Binder design against an outer membrane protein beta-barrel domain-containing protein

Target sequence: MTKNKLFVLGVFAFCNTVFSQENAVVNYPQVKGYFAVLHPIVTVNRDETLYNFSDSYTVGFPTGINVLKNDRFGYSFEVVPFIKTVDGKDKVANVLFHPGLLFRYKHGFTFVSRLAFETGGRYGFTAVFNKVIVKSKDVSYFVATPLPVRFGNEHPPSIGVGIQFGATF

Starting binder sequence: MTKAEAKVILDDAVDVLWAAEDKGILSPEEAEEYIEEAIKRLEENPDIDKFDVKDEIMRELNQ

Co-folded model of the target and the binder:
């Protein structure tokens, strides 16, 4: 008996006892919520380089759901309020609407391709490199690096980089 | 490899087992036994297709 058939046979023996309970497990789609903290680092355009911590500080709180279609692919729907601090005063500076596609790979890696629409009038897209770092039953933790590309609102096109830490549940 | 690292690699295969535990299809002990066997298979053959392992688990649990 091959290793795969031995594993399946062992699983089958346990499952026959449990299946008298009439429940079924559905593989896909799966819906998972998440929450993260996004720290922008630097944004560059043709005129300047803007560091997040030079004159002001901005932090975002990505919040959303992932709809996992299968092992390799899914959809993501995300909203990111940004809080900006200038001279110790905080306000919501911008809200980003960030729908996207999940391309799932081995070892907890996901590439995320997002469209971006900001209440401040900027729009564009964001590439995100996401890595699960801890997997547990009720929550998983990840790190990610977003690369936002933005246009519009009478400002030059820009590209940025940030870092995210978050949890999926 | 550590158990924590293996769970990241196995990904959705462990999610399926935890979902079965939550639905009462598997006891906590049974779910852990499946996880340990999947880890053993991964350690014996690091190139094993974990998606096929998950699909086999799903077929057995949904019969």

Nothing here was measured in an experiment: the structures and the effects on binding are all computed predictions.

1. E43K reverses a charge on the binder's second helix, where Glu43 makes no lasting contact with the target. The replacement is computed to be favorable and becomes the incumbent. Lys43 is no more engaged, but the pose shifts, taking binder Asp12 away from the like-charged target Asp71 while bringing binder Lys50 near target Arg104. These contacts offer no clear explanation for the gain.

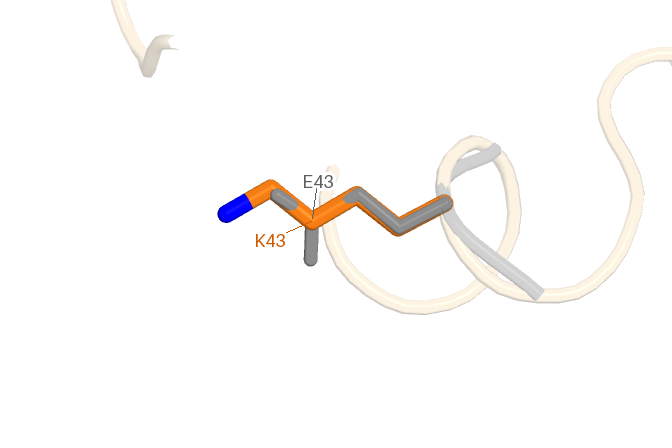
E43K, with no target residue near enough to draw; in the close-ups, old side chains are gray, new ones orange and target residues blue. Only one of the repeated predictions is pictured each time, with dashes for its possible hydrogen bonds; the text goes by what most predictions agree on, which may be fewer bonds.

2. W18Y shrinks an aromatic residue in the first helix, where Trp18 lies against target Lys135, Ser136 and Lys137. This variant is computed to be unfavorable. Tyr18 keeps Ser136 and Lys137 but gives up Lys135, and binder Asp12 returns to the vicinity of target Asp71. Either the reduced coverage or the renewed repulsion could contribute.

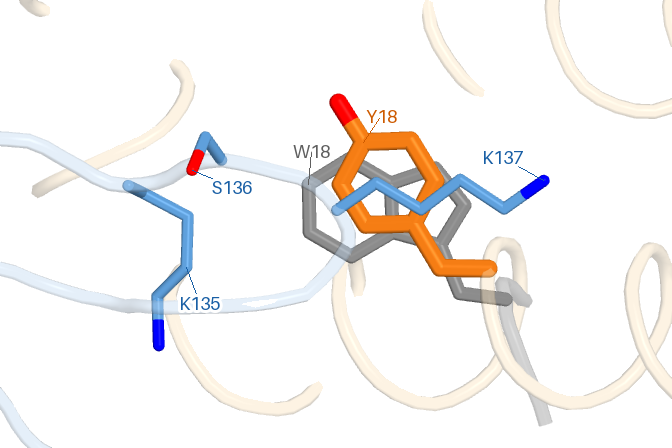
W18Y beside target Lys135, Ser136 and Lys137.

3. W18Y/K50G/M58V combines that tyrosine with two replacements in the third helix. In the incumbent, Lys50 sits near target Arg104, hydrogen-bonds to the Tyr105 backbone and rests on Lys106, while Met58 contacts target Val25. The combination is computed to be favorable, and all three are carried forward. Gly50 has no lasting contact, Val58 only grazes target Val25 and Asn27, and Tyr18 sits as in variant 2. Removing a positive charge from beside Arg104 plausibly helps, although its effect is not isolated.

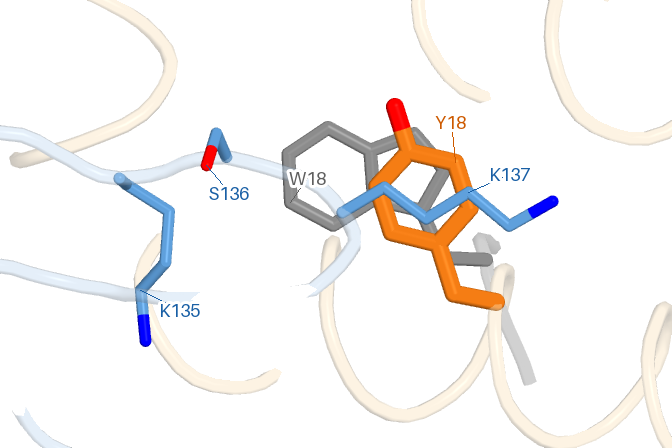
W18Y, from the triple replacement, with target Lys135, Ser136 and Lys137.

4. I9P/F51L alters first-helix Ile9, which touches target His107, and third-helix Phe51, which lies across target Asp71, Arg72, Tyr105 and Lys106. Together they are computed to be strongly unfavorable. No reliable binding arrangement emerges. Proline may distort the helix, and leucine offers less surface than a phenyl ring, but the two effects cannot be separated.

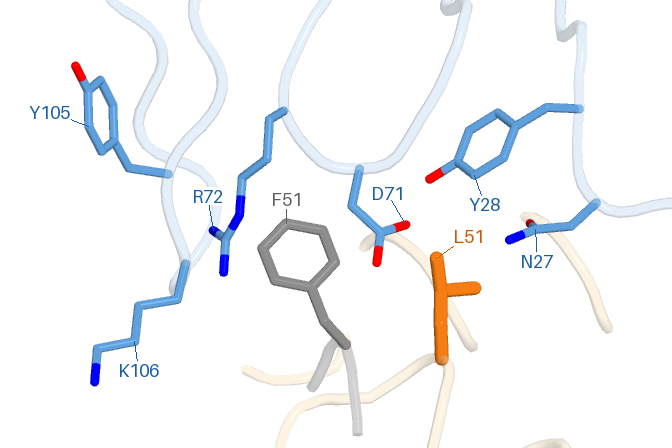
F51L overlaid on the earlier pose, near target Asp71, Arg72, Tyr105 and Lys106.

5. A19M lengthens a first-helix residue that has no persistent target contact. The outcome is computed to be unfavorable. Met19 reaches target Val26 and Gln30, but the pose moves, and binder Asp12 loses its hydrogen bond to target Tyr28 while binder Ile25 leaves target Asn23. In this background, the rearrangement may cost more than the added contacts return.

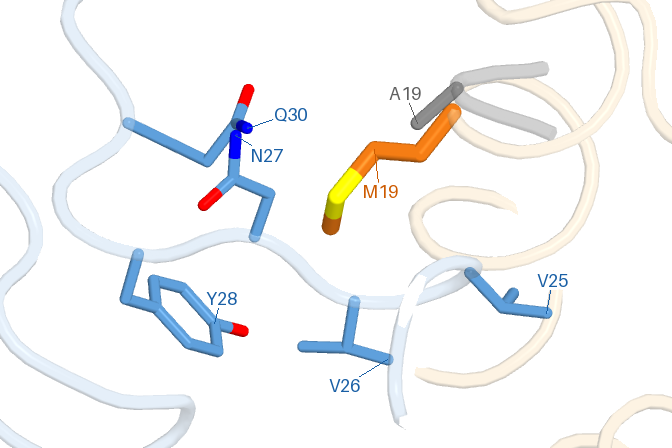
A19M with target Val26, Gln30 and their neighbors.

6. F51Y adds a hydroxyl to the ring that covers target Asp71, Arg72, Tyr105 and Lys106. It is computed to be unfavorable. Tyr51 hydrogen-bonds to the backbone of Asp71 and Tyr105, yet the pose shifts and the Arg72 contact disappears. A partly buried hydroxyl must shed water, and the new bonds may not repay both that cost and the displaced ring.

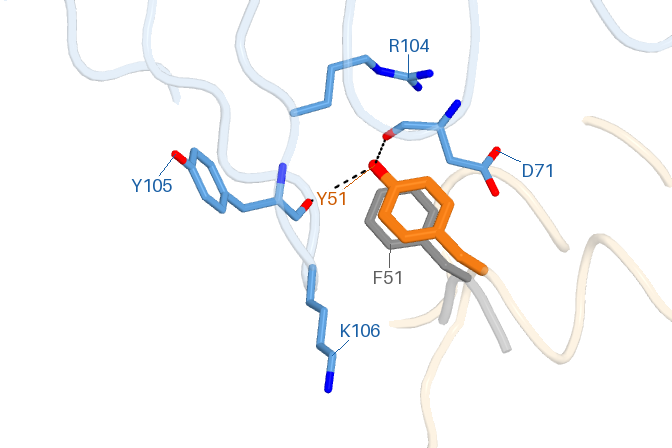
F51Y among target Asp71, Arg104, Tyr105 and Lys106.

7. K54R keeps the positive charge of third-helix Lys54, which touches target Asn27 and forms a salt bridge with target Asp71. The replacement is computed to be highly unfavorable. Arg54 retains the bridge and contacts target Val26, but the binder shifts, again losing its contacts with target Tyr28 and Asn23. Charge alone seems insufficient here, and the broader guanidinium group may fit poorly.

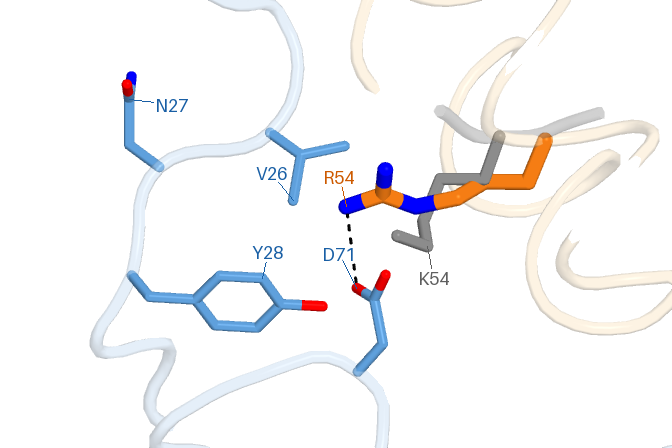
K54R near target Val26, Asn27, Tyr28 and Asp71.

8. D12P replaces a first-helix aspartate that hydrogen-bonds to target Tyr28 and pairs with Arg104, but also lies near the target's acidic Asp71. This variant is computed to be favorable and takes over as the incumbent. Pro12 only brushes Arg104, while binder Asp15 picks up a salt bridge to it and binder Val16 meets target Val26. The likely benefit is that repulsion from Asp71 ends while Arg104 stays paired. Proline usually strains a helix, so other uncharged residues might also serve.

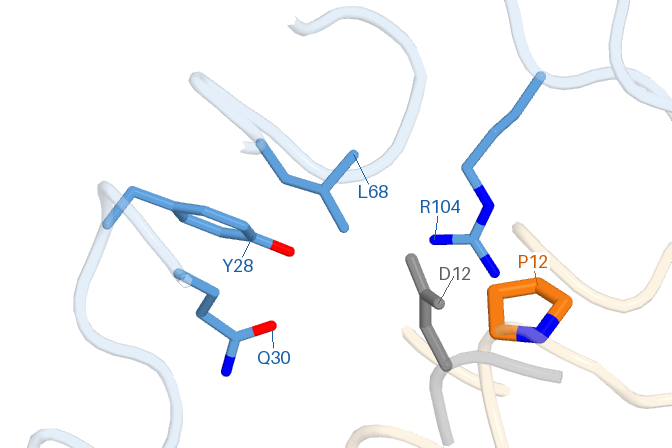
D12P with target Tyr28, Gln30, Leu68 and Arg104.

9. F51V/K54L changes Phe51, now against target Asp71, Arg72, Arg104 and Tyr105, along with Lys54, the salt-bridge partner of Asp71. The pair is computed to be severely unfavorable. The binder has no dependable placement. Losing both the ring and the positive charge probably weakens the third helix's hold on this loop, though neither loss is tested alone.

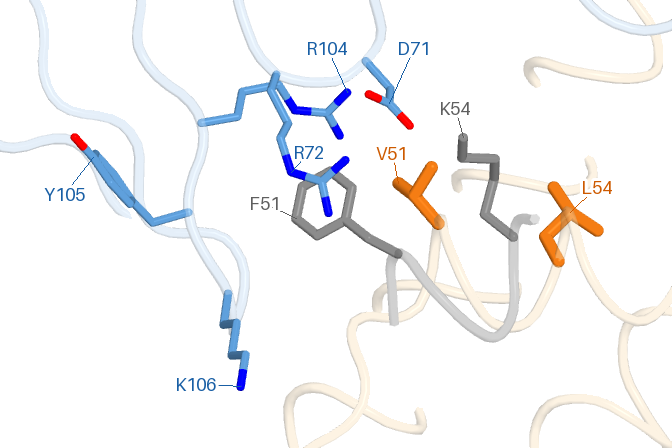
F51V/K54L overlaid on the earlier pose, near target Asp71, Arg72, Arg104, Tyr105 and Lys106.

10. Y18T/K23W acts on the far end of the first helix, where Tyr18 rests on target Ser136 and Lys137 and Lys23 hydrogen-bonds to the backbone of target Ala24 and Val25. A strongly unfavorable effect is computed, and the complex cannot be modelled with confidence. Threonine is probably too short to cover the same surface, and tryptophan is a bulky substitute for a flexible hydrogen-bond donor. Either could be responsible.

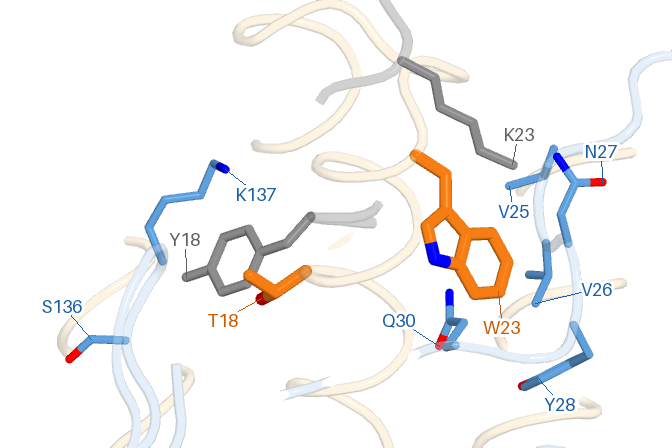
Y18T/K23W overlaid on the earlier pose, near target Val25, Val26, Ser136 and Lys137.

11. Y18P/A19I/F51L replaces the rings at binder positions 18 and 51, which cover the target's Ser136 and Asp71 loops respectively, plus Ala19, which lightly touches target Val25 and Gln30. The variant is computed to be very unfavorable, with no trustworthy pose. Helix disruption, crowding at position 19 and lost aromatic surface are all possible causes. F51L is shared with variant 4, which casts suspicion on it without isolating it.

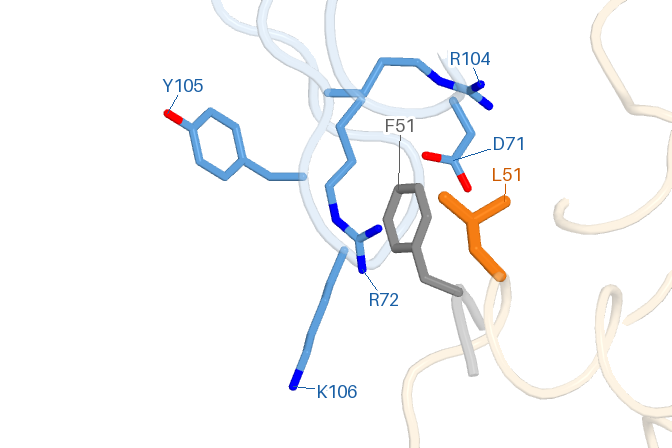
F51L, from the triple replacement, overlaid on the earlier pose near target Asp71, Arg72, Arg104, Tyr105 and Lys106.

12. D11E extends a first-helix acid that forms salt bridges with target Arg104 and Lys135 and touches Gly108. The longer side chain is computed to be unfavorable. Glu11 keeps the bridges but leaves Gly108, and binder Asp15 loses its pairing with target Lys32. The extra methylene may disturb the way these neighboring acids share the basic patch.

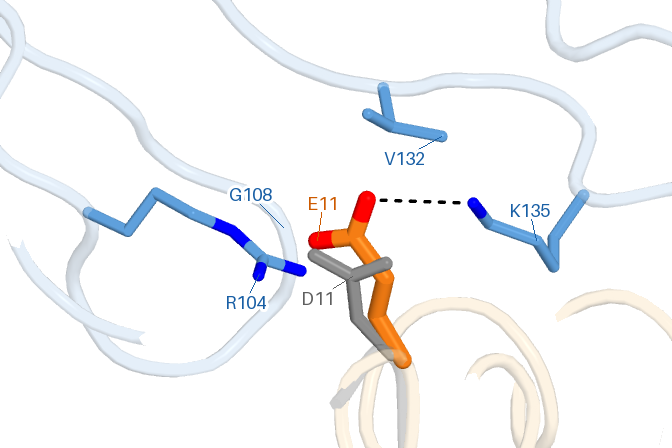
D11E with target Arg104, Gly108, Val132 and Lys135.

13. D55S removes a third-helix negative charge that sits close to target Asp71. This is computed to be unfavorable. Ser55 makes only glancing contact with Asp71, and binder Val58 settles against target Val26. The contacts do not account for the result, which shows that removing a like charge need not help.

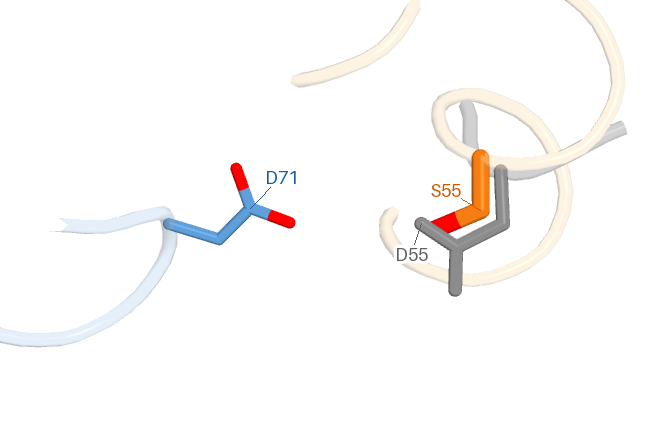
D55S next to target Asp71.

14. P12D/V58M restores two starting residues in place of Pro12 and Val58, which lightly touch target Arg104 and Val26 respectively. The reversion is computed to be strongly unfavorable. Asp12 again approaches target Asp71 and pairs with Arg104, binder Asp15 loses its own bridge to Arg104, and Met58 only skims Val26. This agrees with the interpretation of variant 8, although Met58 may add to the penalty.

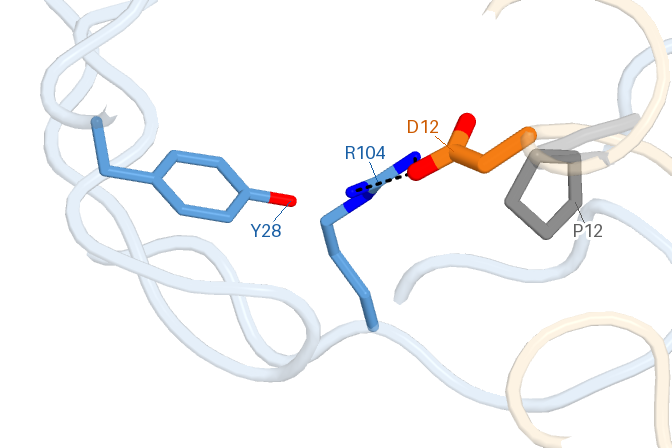
P12D with target Tyr28 and Arg104.

15. D15H replaces the first-helix acid that bridges target Lys32, Arg104 and Lys135. On its own, it is computed to be highly unfavorable. His15 makes a hydrogen bond to target Gln30 and keeps none of the salt bridges. A mostly neutral ring presumably cannot offset the clustered positive charge as a carboxylate does.

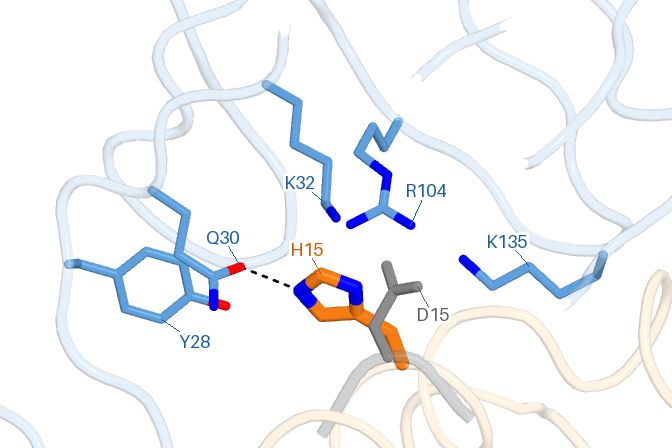
D15H among target Gln30, Lys32, Arg104 and Lys135.

16. Y18W/F51I enlarges the ring against target Ser136 and Lys137 and removes the one against target Asp71, Arg72, Arg104 and Tyr105. The result is computed to be markedly unfavorable. Trp18 adds contact with target Lys135, but Ile51 reaches only Asp71 and Arg72. The likelier cause is that a branched side chain cannot span from the loop to the strand carrying Arg104 and Tyr105.

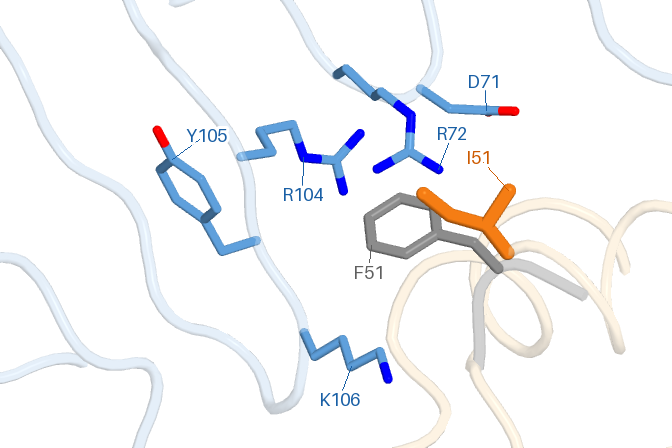
F51I with target Asp71, Arg72, Arg104, Tyr105 and Lys106.

17. Y18W alone replaces the tyrosine lying on target Ser136 and Lys137. It is computed to be about neutral, so the incumbent keeps Tyr18. Trp18 regains target Lys135 without a clear benefit, suggesting that the preference seen in variant 2 depends on the background. The result also points to Ile51 as the main liability in variant 16.

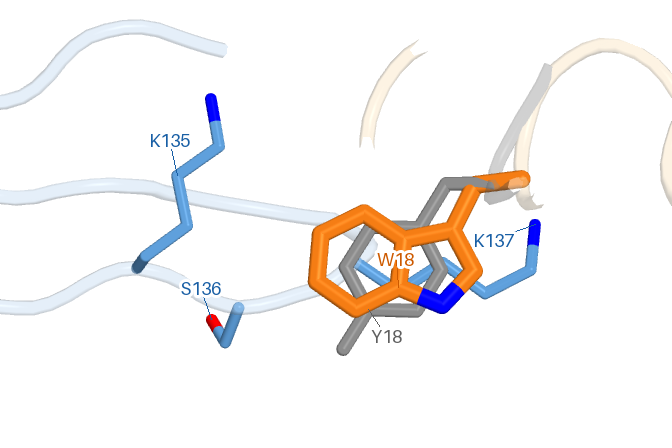
Y18W beside target Lys135, Ser136 and Lys137.

18. D49E lengthens an acid in the loop before the third helix, where Asp49 rests against target Lys106. The computed effect is essentially nil, and the incumbent stands. Glu49 forms a salt bridge with Lys106, but such a pair at the edge of an interface may gain little over contact with water.

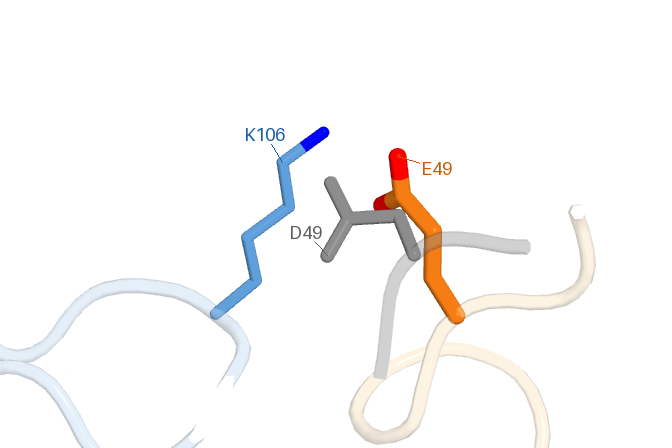
D49E next to target Lys106.

19. V14L/A19M enlarges two first-helix residues: Val14, which contacts target Lys135, and Ala19, which just reaches target Val25 and Gln30. The pair is computed to be favorable and becomes the incumbent. Leu14 stays on Lys135, Met19 packs against Val26 and Gln30, and binder Asp11 leaves target Gly108. Since Met19 makes the same contacts in the unfavorable variant 5, the difference may come from Leu14, from the intervening D12P, or from their combination.

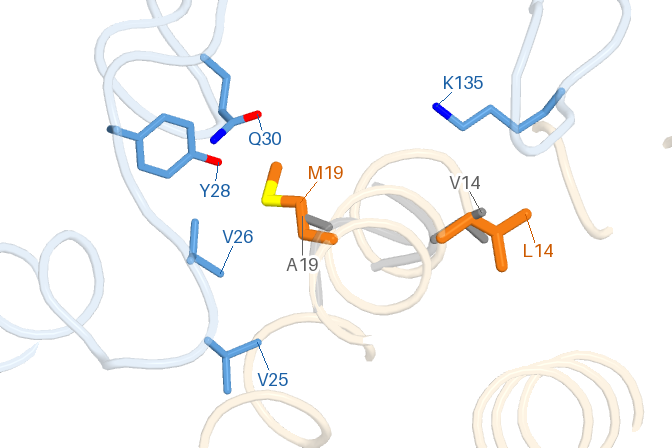
V14L/A19M with target Val25, Val26, Tyr28, Gln30 and Lys135.

The best design overall is variant 19, which carries D12P/V14L/W18Y/A19M/E43K/K50G/M58V. It is computed to be much more favorable than the starting binder, and its interface is modelled with confidence.

Final binder sequence: MTKAEAKVILDPALDVLYMAEDKGILSPEEAEEYIEEAIKRLKENPDIDGFDVKDEIVRELNQ

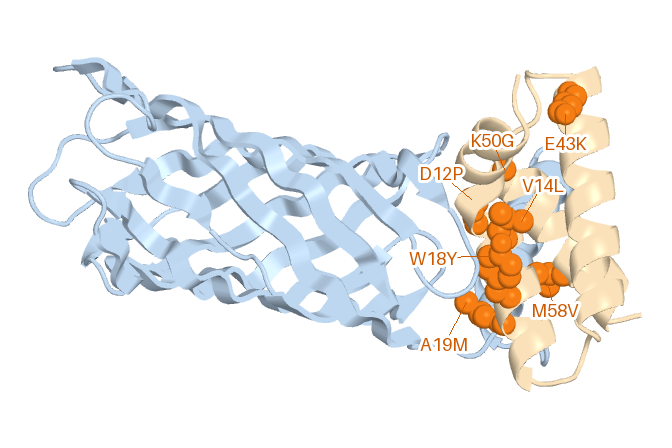
The final complex, with the target pale blue, the binder pale orange and side chains that differ from the start as orange spheres.

The predictions favor a binder whose first helix presents short acids to the target's basic patch of Lys32, Arg104 and Lys135. Binder Asp15 is central, and aspartate is preferred to glutamate at position 11. Position 12 does better with uncharged proline than with an acid near target Asp71. Further along, either tyrosine or tryptophan at position 18 covers target Ser136 and Lys137 in the later background, and binder Asp22 pairs with Lys137. Binder Lys23 hydrogen-bonds to the target loop around Val25. Leu14 and Met19 are favored together, adding nonpolar bulk against target Lys135 and Val26 respectively.

On the third helix, the predictions favor phenylalanine at position 51, spanning target Asp71, Arg72, Arg104 and Tyr105, and lysine at position 54, paired with Asp71. Every variant that alters either is computed to be unfavorable, even with replacements as conservative as tyrosine and arginine. Asp55 is preferred to serine despite its nearness to Asp71.

The predictions argue against neutralizing position 15, putting an aliphatic residue at position 51 and, less certainly, keeping a positive charge at position 50 beside target Arg104. Extra hydrogen bonds or salt bridges bring no dependable predicted gain, especially when the binder shifts to make them.